# Fitting a nanobody to a carrier domain-containing protein

The surface this nanobody covers is part helix and part loop. The helices present mostly nonpolar side chains, along with a few polar ones, and beside them runs a loop rich in aspartate and glutamate. The target is a carrier domain-containing protein, and the sequence shown may be just one domain of it.

Target sequence: MTDTDSTLRDILKDVLGLSAERVAAFDASTGLFGDLPELDSMAVAGLLTEIEDRLDIVIEDDEVDGELLETYGNLLAFLDSKVAA

Starting nanobody (VHH) sequence: QVQLVETGGGLVQPGGSLRLSCAASGFPFSRRAMGWARQVPGKGLEWVSYIDHKGRTGYQSSVKGRFTISRDNAKSTVYLQMNSLKPEDTAVYYCARYFLVRLGPGILVLIAYWGQGTQVTVSS

Modelled complex:
């Protein structure tokens, strides 16, 4: 598990109020926006804000779409690319 | 820490004009979609206008053609020029940081955080 992966799980746990056990079970195919009832529109804004703060990255306006938020794997892959840059 | 400070509100007669300013600090302003939201009495907080980091703009239909949003990245400041004001424009206006999410046919406008607000009152 990468540092980015671990940090994203912590963020999801903290922002959505999920148990450590539930977040530990997430994998690349785990659905996010539209599949997690805890992840509503307001929670998405909080999630993206915490990601920027904790990973010390910039998420550009053009980088956020429905595909990015669709699965855990899509979001993680994006964050890995931002951290590596 | 993030700070958004709105100024320029006041009392104005119908048909008048006001210019709101928002001084921003504590975040990479030039890389953020910014905008204005308002709270009309009896309604929740609603977006009014946005301007993204490339200068692209959007407006709520009730204000399009009357309000103009702009930004000055060198001063980390967002402006809202409000012309032809109507009594229904009476509200507390908030400077806001937005996330814009592209969902198929449209854009979801998410208000991430906002300032303390400035009162705009349009009355005879």
């Amino acid at each position: 598990m990468t540092d980015t992966d671990s940090t994203l799980r912590d963020i999801l746990k903290d922002v959505l109020g999920l148990s450590a056990e539930r977040v530990a079970a997430f994998d690349a195919s785990t659905g996010l926006f539209g599949d997690l009832p805890e992840l509503d529109s307001m929670a998405v804004a909080g999630l993206l804000t915490e990601i920027e703060d904790r990973l010390d990255i910039v998420i550009e306006d053009d980088e956020v779409d429905g595909e990015l938020l669709e699965t855990y794997g899509n979001l993680l892959a994006f964050l890995d690319s931002k951290v590596a840059a | 820490q993030v700070q958004l400070v709105e100024t320029g509100g006041g009392l104005v007669q119908p048909g008048g004009s006001l210019r709101l300013s928002c001084a921003a600090s504590g975040f990479p302003f030039s890389r953020r979609a910014m905008g204005w939201a308002r709270q009309v009495p009896g309604k929740g907080l609603e977006w009014v206008s946005y301007i993204d980091h490339k200068g692209r703009t959007g407006y709520q239909s009730s204000v399009k053609g009357r309000f103009t949003i702009s930004r000055d990245n060198a001063k980390s400041t967002v402006y809202l020029q409000m012309n032809s004001l109507k009594p229904e424009d009476t509200a507390v206006y908030y400077c806001a940081r937005y996330f814009l999410v592209r969902l198929g046919p449209g854009i979801l406008v998410l208000i991430a955080y906002w300032g303390q607000g400035t009162q705009v009152t349009v009355s005879s």

All structures and binding effects described here are predicted rather than measured. Residues are numbered sequentially along each chain, without an antibody numbering scheme. Each mutant carries one substitution in the binder and is compared with the baseline, the best design so far. The first baseline is the starting nanobody, which has no reliably predicted placement on the target.

## 1. Position 102 in CDR3

What happens on changing arginine 102 to leucine?

Result: The mutant is inferior by the score. A positive side chain becomes nonpolar, which may be a poor trade against an acidic target. Neither version docks reliably, however, so no contact supports that inference.

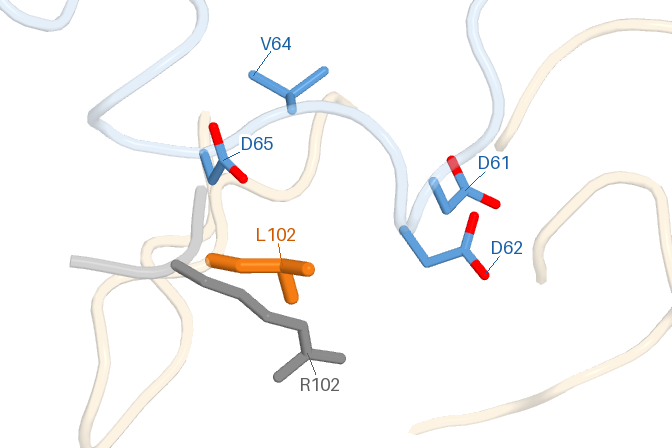
Arginine 102 to leucine, with the old side chain in gray, the new one in orange, and target Asp61, Asp62, Val64 and Asp65 in blue. Only one of the repeated predictions is pictured each time, with dashes for its possible hydrogen bonds; the text counts only contacts that most of the models share.

## 2. Position 110 in CDR3

How does the design respond to changing leucine 110 to threonine?

Result: The prediction is essentially unchanged. Threonine is smaller and more polar, but the binder's placement is uncertain with either residue, leaving no contacts to compare. The baseline keeps Leu110.

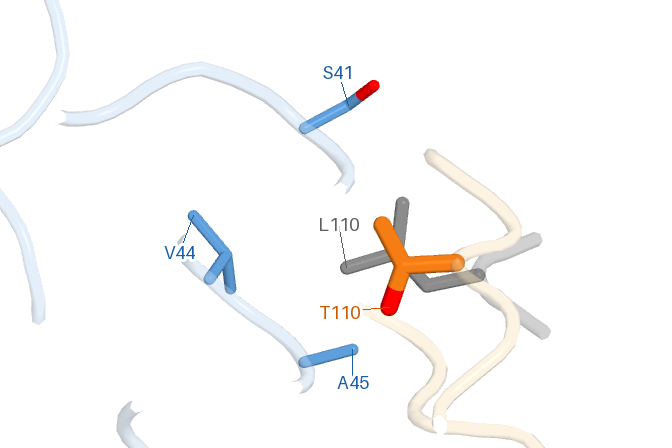
Leucine 110 to threonine, shown with target Ser41, Val44 and Ala45.

## 3. Position 101 in CDR3

What is the effect of changing valine 101 to glutamate?

Result: It brings a predicted loss. An added negative charge could be repelled by the acidic target or be costly to bury. Without a dependable pose before or after, both explanations are conjecture.

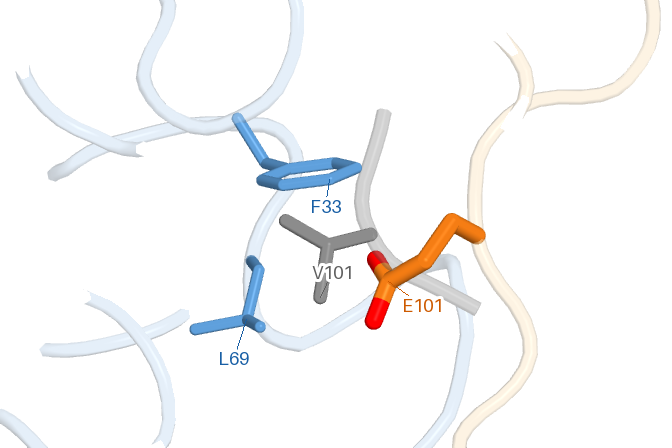
Valine 101 to glutamate, with the old binder overlaid on the new pose and target Phe33 and Leu69 drawn.

## 4. Position 32 in CDR1

How does a charge reversal, arginine 32 to glutamate, fare?

Result: The substitution is computed to be unfavorable. Neither design settles into a trustworthy pose, so repulsion from the target's acidic residues is only a plausible cause. Arg32 stays in the binder.

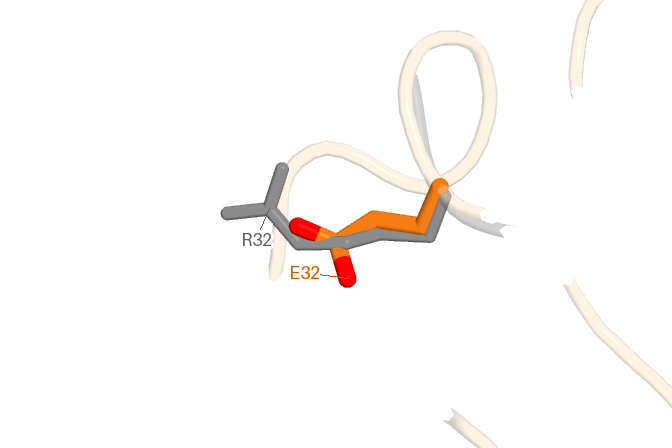
Arginine 32 to glutamate, with the old binder overlaid on the new pose and no target residue near enough to draw.

## 5. Position 31 in CDR1

What does the same reversal do next door, as arginine 31 to glutamate?

Result: This mutant is about level with the baseline. Where the arginine has no reliable contacts, the glutamate rests against target Val58. That contact brings no clear predicted benefit, and the substitution is not kept.

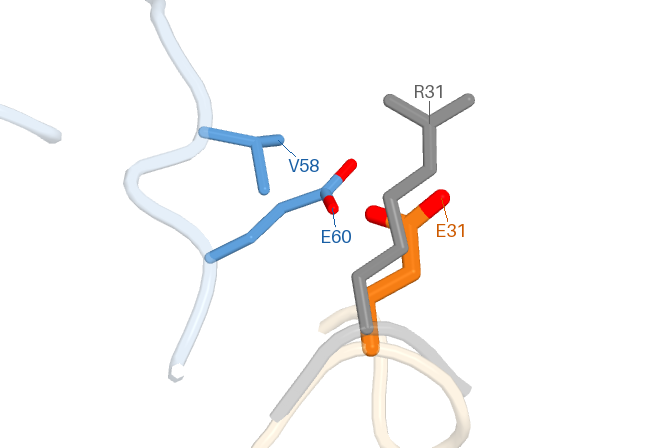
Arginine 31 to glutamate, shown with target Val58 and Glu60.

## 6. Position 52 in CDR2

What follows from changing aspartate 52 to arginine?

Result: The computed effect is neutral. The baseline's contacts are undefined, whereas the new arginine lies against target Asp61, forms a salt bridge with it and hydrogen-bonds to its backbone. The cost of ordering and desolvating a long charged side chain may offset these interactions. The starting design remains the baseline.

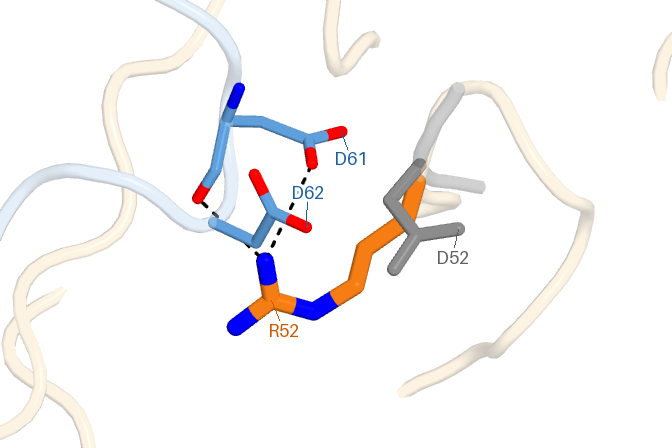
Aspartate 52 to arginine, shown with target Asp61 and Asp62.

## 7. Position 99 in CDR3

How does the design fare on changing phenylalanine 99 to tryptophan?

Result: There is a large predicted gain, and this mutant becomes the baseline. With phenylalanine, the binder's placement is unresolved. Tryptophan nestles against target Ala45, Leu48, Thr49 and Glu52 on a helix, and Ile59 and Val64 in the loop. It also forms hydrogen bonds with target Thr49 and the backbone of Ala45.

The indole ring offers more nonpolar surface than a phenyl ring, plus an NH donor. It probably anchors the binder by filling the space between helix and loop.

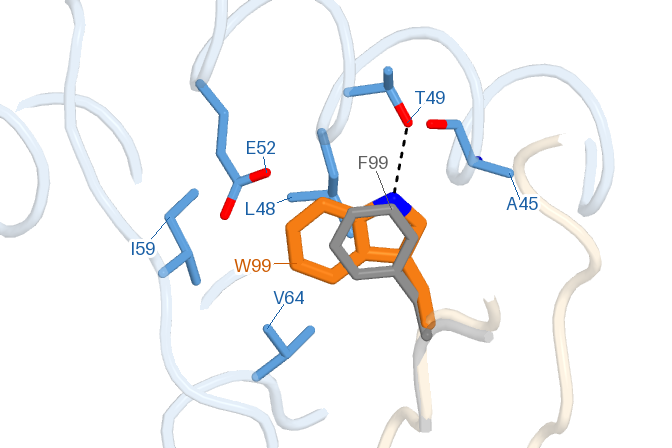
Phenylalanine 99 to tryptophan, among target Ala45, Leu48, Thr49, Glu52, Ile59 and Val64.

## 8. Position 33 in CDR1

With binder Trp99 in place, what comes of changing alanine 33 to tyrosine?

Result: By the score, the mutant is far inferior. The alanine's backbone hydrogen-bonds to target Asp61, but with tyrosine the binder can no longer be placed reliably. The ring is probably too bulky for such a close approach to the acidic loop.

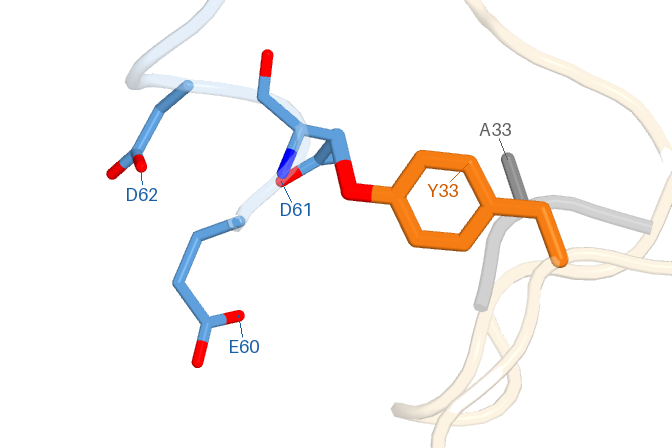
Alanine 33 to tyrosine, shown with target Glu60, Asp61 and Asp62.

## 9. Position 100 in CDR3

What is the effect of changing leucine 100 to valine?

Result: A large predicted loss follows. Both side chains only graze target Asp61 and Val64, so the direct contacts do not explain it. Elsewhere, binder Val101 loses its packing against target Leu69, while binder Leu110 gains contact with target Ala45. Valine branches close to the backbone and may alter the shape of CDR3.

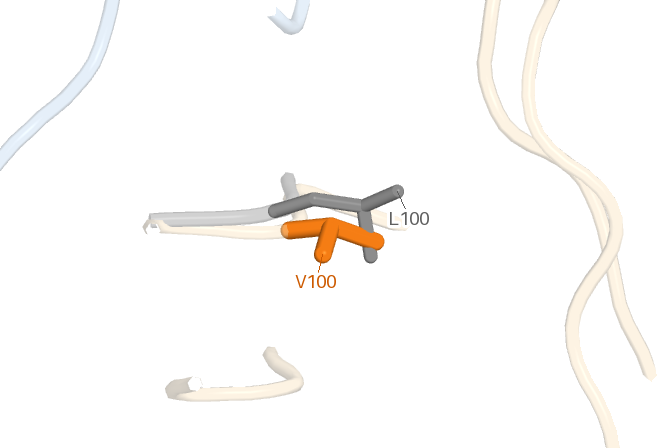
Leucine 100 to valine, with no target residue close enough to draw.

## 10. Position 53 in CDR2

What happens on changing histidine 53 to serine?

Result: The mutant is superior by the score and becomes the baseline. Histidine presses against target Asp61 and hydrogen-bonds to it through both backbone and side chain. Serine gives up the packing but keeps those bonds, suggesting that a compact hydroxyl serves the aspartate with less crowding.

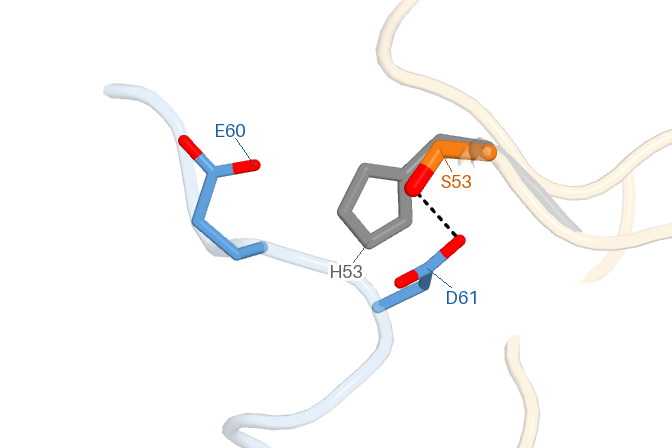
Histidine 53 to serine, shown with target Glu60 and Asp61.

## 11. Position 53 in CDR2

How does the design respond to changing serine 53 to arginine?

Result: This is computed to be strongly unfavorable. Arginine lies against target Glu60 and forms salt bridges with Glu60 and Asp62, but the serine's hydrogen bonds to target Asp61 disappear. Close bonding to that aspartate appears to matter more here than pairing charges with its neighbors.

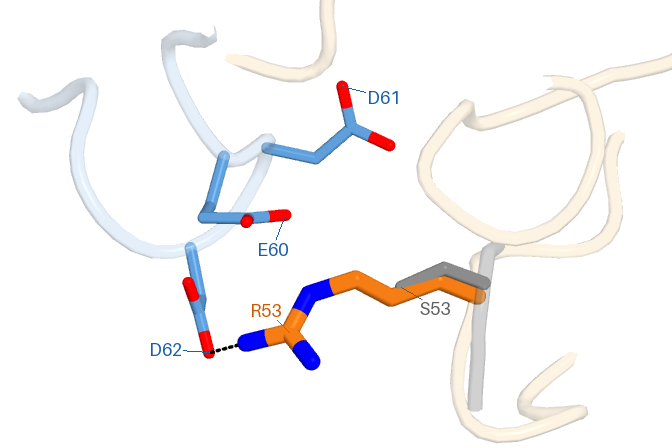
Serine 53 to arginine, shown with target Glu60, Asp61 and Asp62.

## 12. Position 112 in CDR3

What does changing alanine 112 to lysine do?

Result: The predicted loss is large. Alanine just brushes target Thr49, and the lysine mutant has no well-defined docking. A long charged side chain may lack room beside the target helix, even though the target as a whole is acidic.

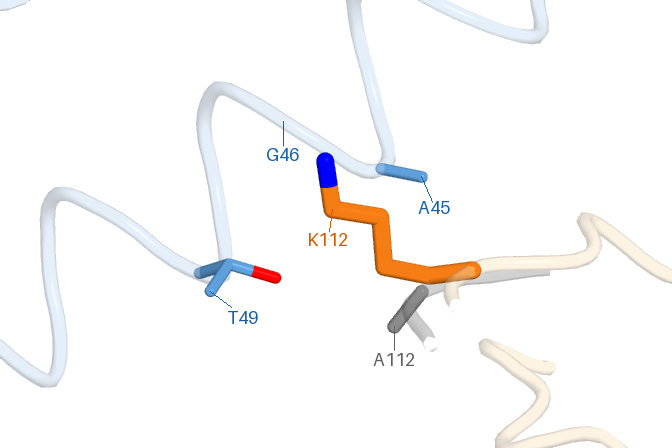
Alanine 112 to lysine, shown with target Ala45, Gly46 and Thr49.

## 13. Position 53 in CDR2

How does changing serine 53 to tyrosine turn out?

Result: Tyrosine is inferior by the score, so serine stays. The backbone hydrogen bond to target Asp61 survives, and the new residue contacts target Asp61 and Asp62, but the side-chain hydrogen bond shifts to Asp62. Retaining part of the bonding to Asp61 may explain why tyrosine costs less than arginine.

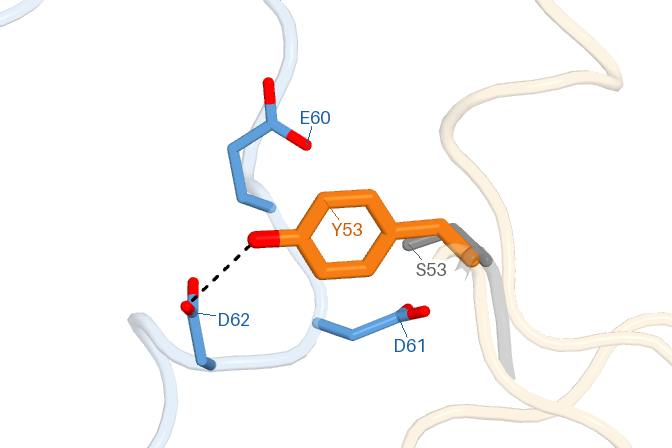
Serine 53 to tyrosine, shown with target Glu60, Asp61 and Asp62.

## 14. Position 109 in CDR3

What follows from changing valine 109 to proline?

Result: The substitution is computed to be strongly favorable and joins the baseline. Neither residue makes a persistent contact with the target, so contacts do not account for the gain. Proline restricts backbone rotation and may hold CDR3 in a shape that presents its neighbors well.

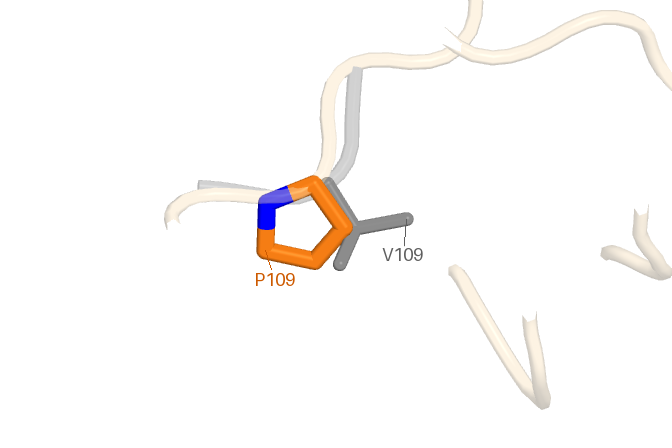
Valine 109 to proline, with no target residue close enough to draw.

## 15. Position 102 in CDR3

What is the effect of changing arginine 102 to lysine?

Result: There is no clear predicted gain or loss, and arginine is retained. Lysine gives up the packing against target Asp62 and the hydrogen bond to its backbone. It preserves contact with target Asp65 and the backbone-to-backbone hydrogen bonds with target Val64 and Gly66. These shared contacts, perhaps with the positive charge that the earlier leucine lacks, seem to be what counts.

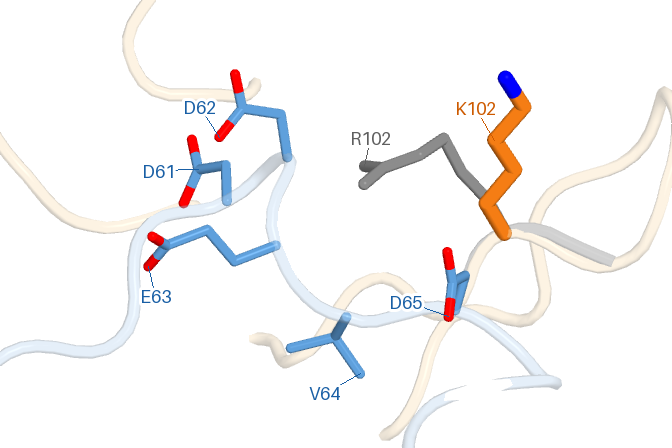
Arginine 102 to lysine, shown with target Asp61, Asp62, Glu63, Val64 and Asp65.

## 16. Position 33 in CDR1

What happens on changing alanine 33 to serine?

Result: The two designs are roughly equal by the score, so alanine stays. In this baseline it touches target Asp61 only lightly, whereas serine forms a hydrogen bond to it. That bond may merely replace one with water. Taken with the tyrosine mutant, this suggests that small size is the main requirement here.

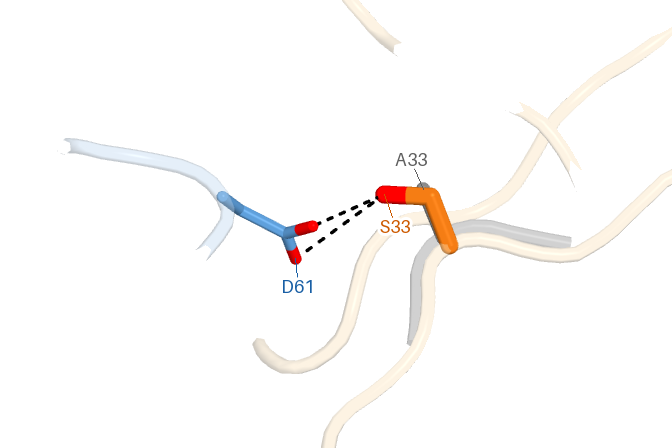
Alanine 33 to serine, shown with target Asp61.

## The final design and what the target wants

The best design combines phenylalanine 99 to tryptophan, histidine 53 to serine and valine 109 to proline. It is far superior to the start by the score, and its interface is predicted with confidence.

Final sequence: QVQLVETGGGLVQPGGSLRLSCAASGFPFSRRAMGWARQVPGKGLEWVSYIDSKGRTGYQSSVKGRFTISRDNAKSTVYLQMNSLKPEDTAVYYCARYWLVRLGPGILPLIAYWGQGTQVTVSS

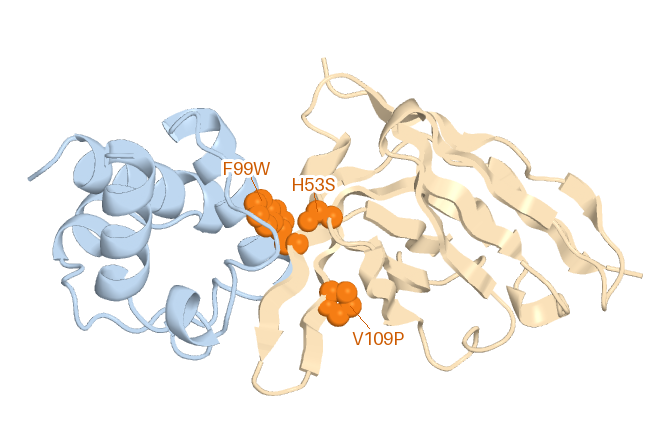
The whole final complex, with the target in pale blue, the binder in pale orange and the side chains that differ from the start as orange spheres.

The predictions favor a nonpolar CDR3 surface built around binder Trp99, which spans the target's helix and loop. Around it, binder Val101 meets target Val64, Asp65 and Leu69, and binder Leu110 meets target Ser41 and Val44. Binder Leu108 and Tyr113 rest on target Phe33 and Thr49, respectively. Binder Leu100 and Pro109 are preferred despite little or no direct contact, probably for loop shape. Binder position 102 bonds backbone to backbone with the target and accepts arginine or lysine.

At the acidic loop, the predictions favor small binder residues: serine at 53 to hydrogen-bond with target Asp61, and alanine or serine at 33. Modelled salt bridges complete the interface, joining binder Arg32 and Arg97 to target Glu52, binder Lys54 to target Asp62, and binder Arg31 to target Glu60.

The predictions argue against bulky side chains at binder positions 33 and 53, glutamate at 32 or 101, valine at 100, leucine at 102 and lysine at 112. Although the target is acidic, none of the added positive charges yields a predicted gain, so fit appears to come before charge.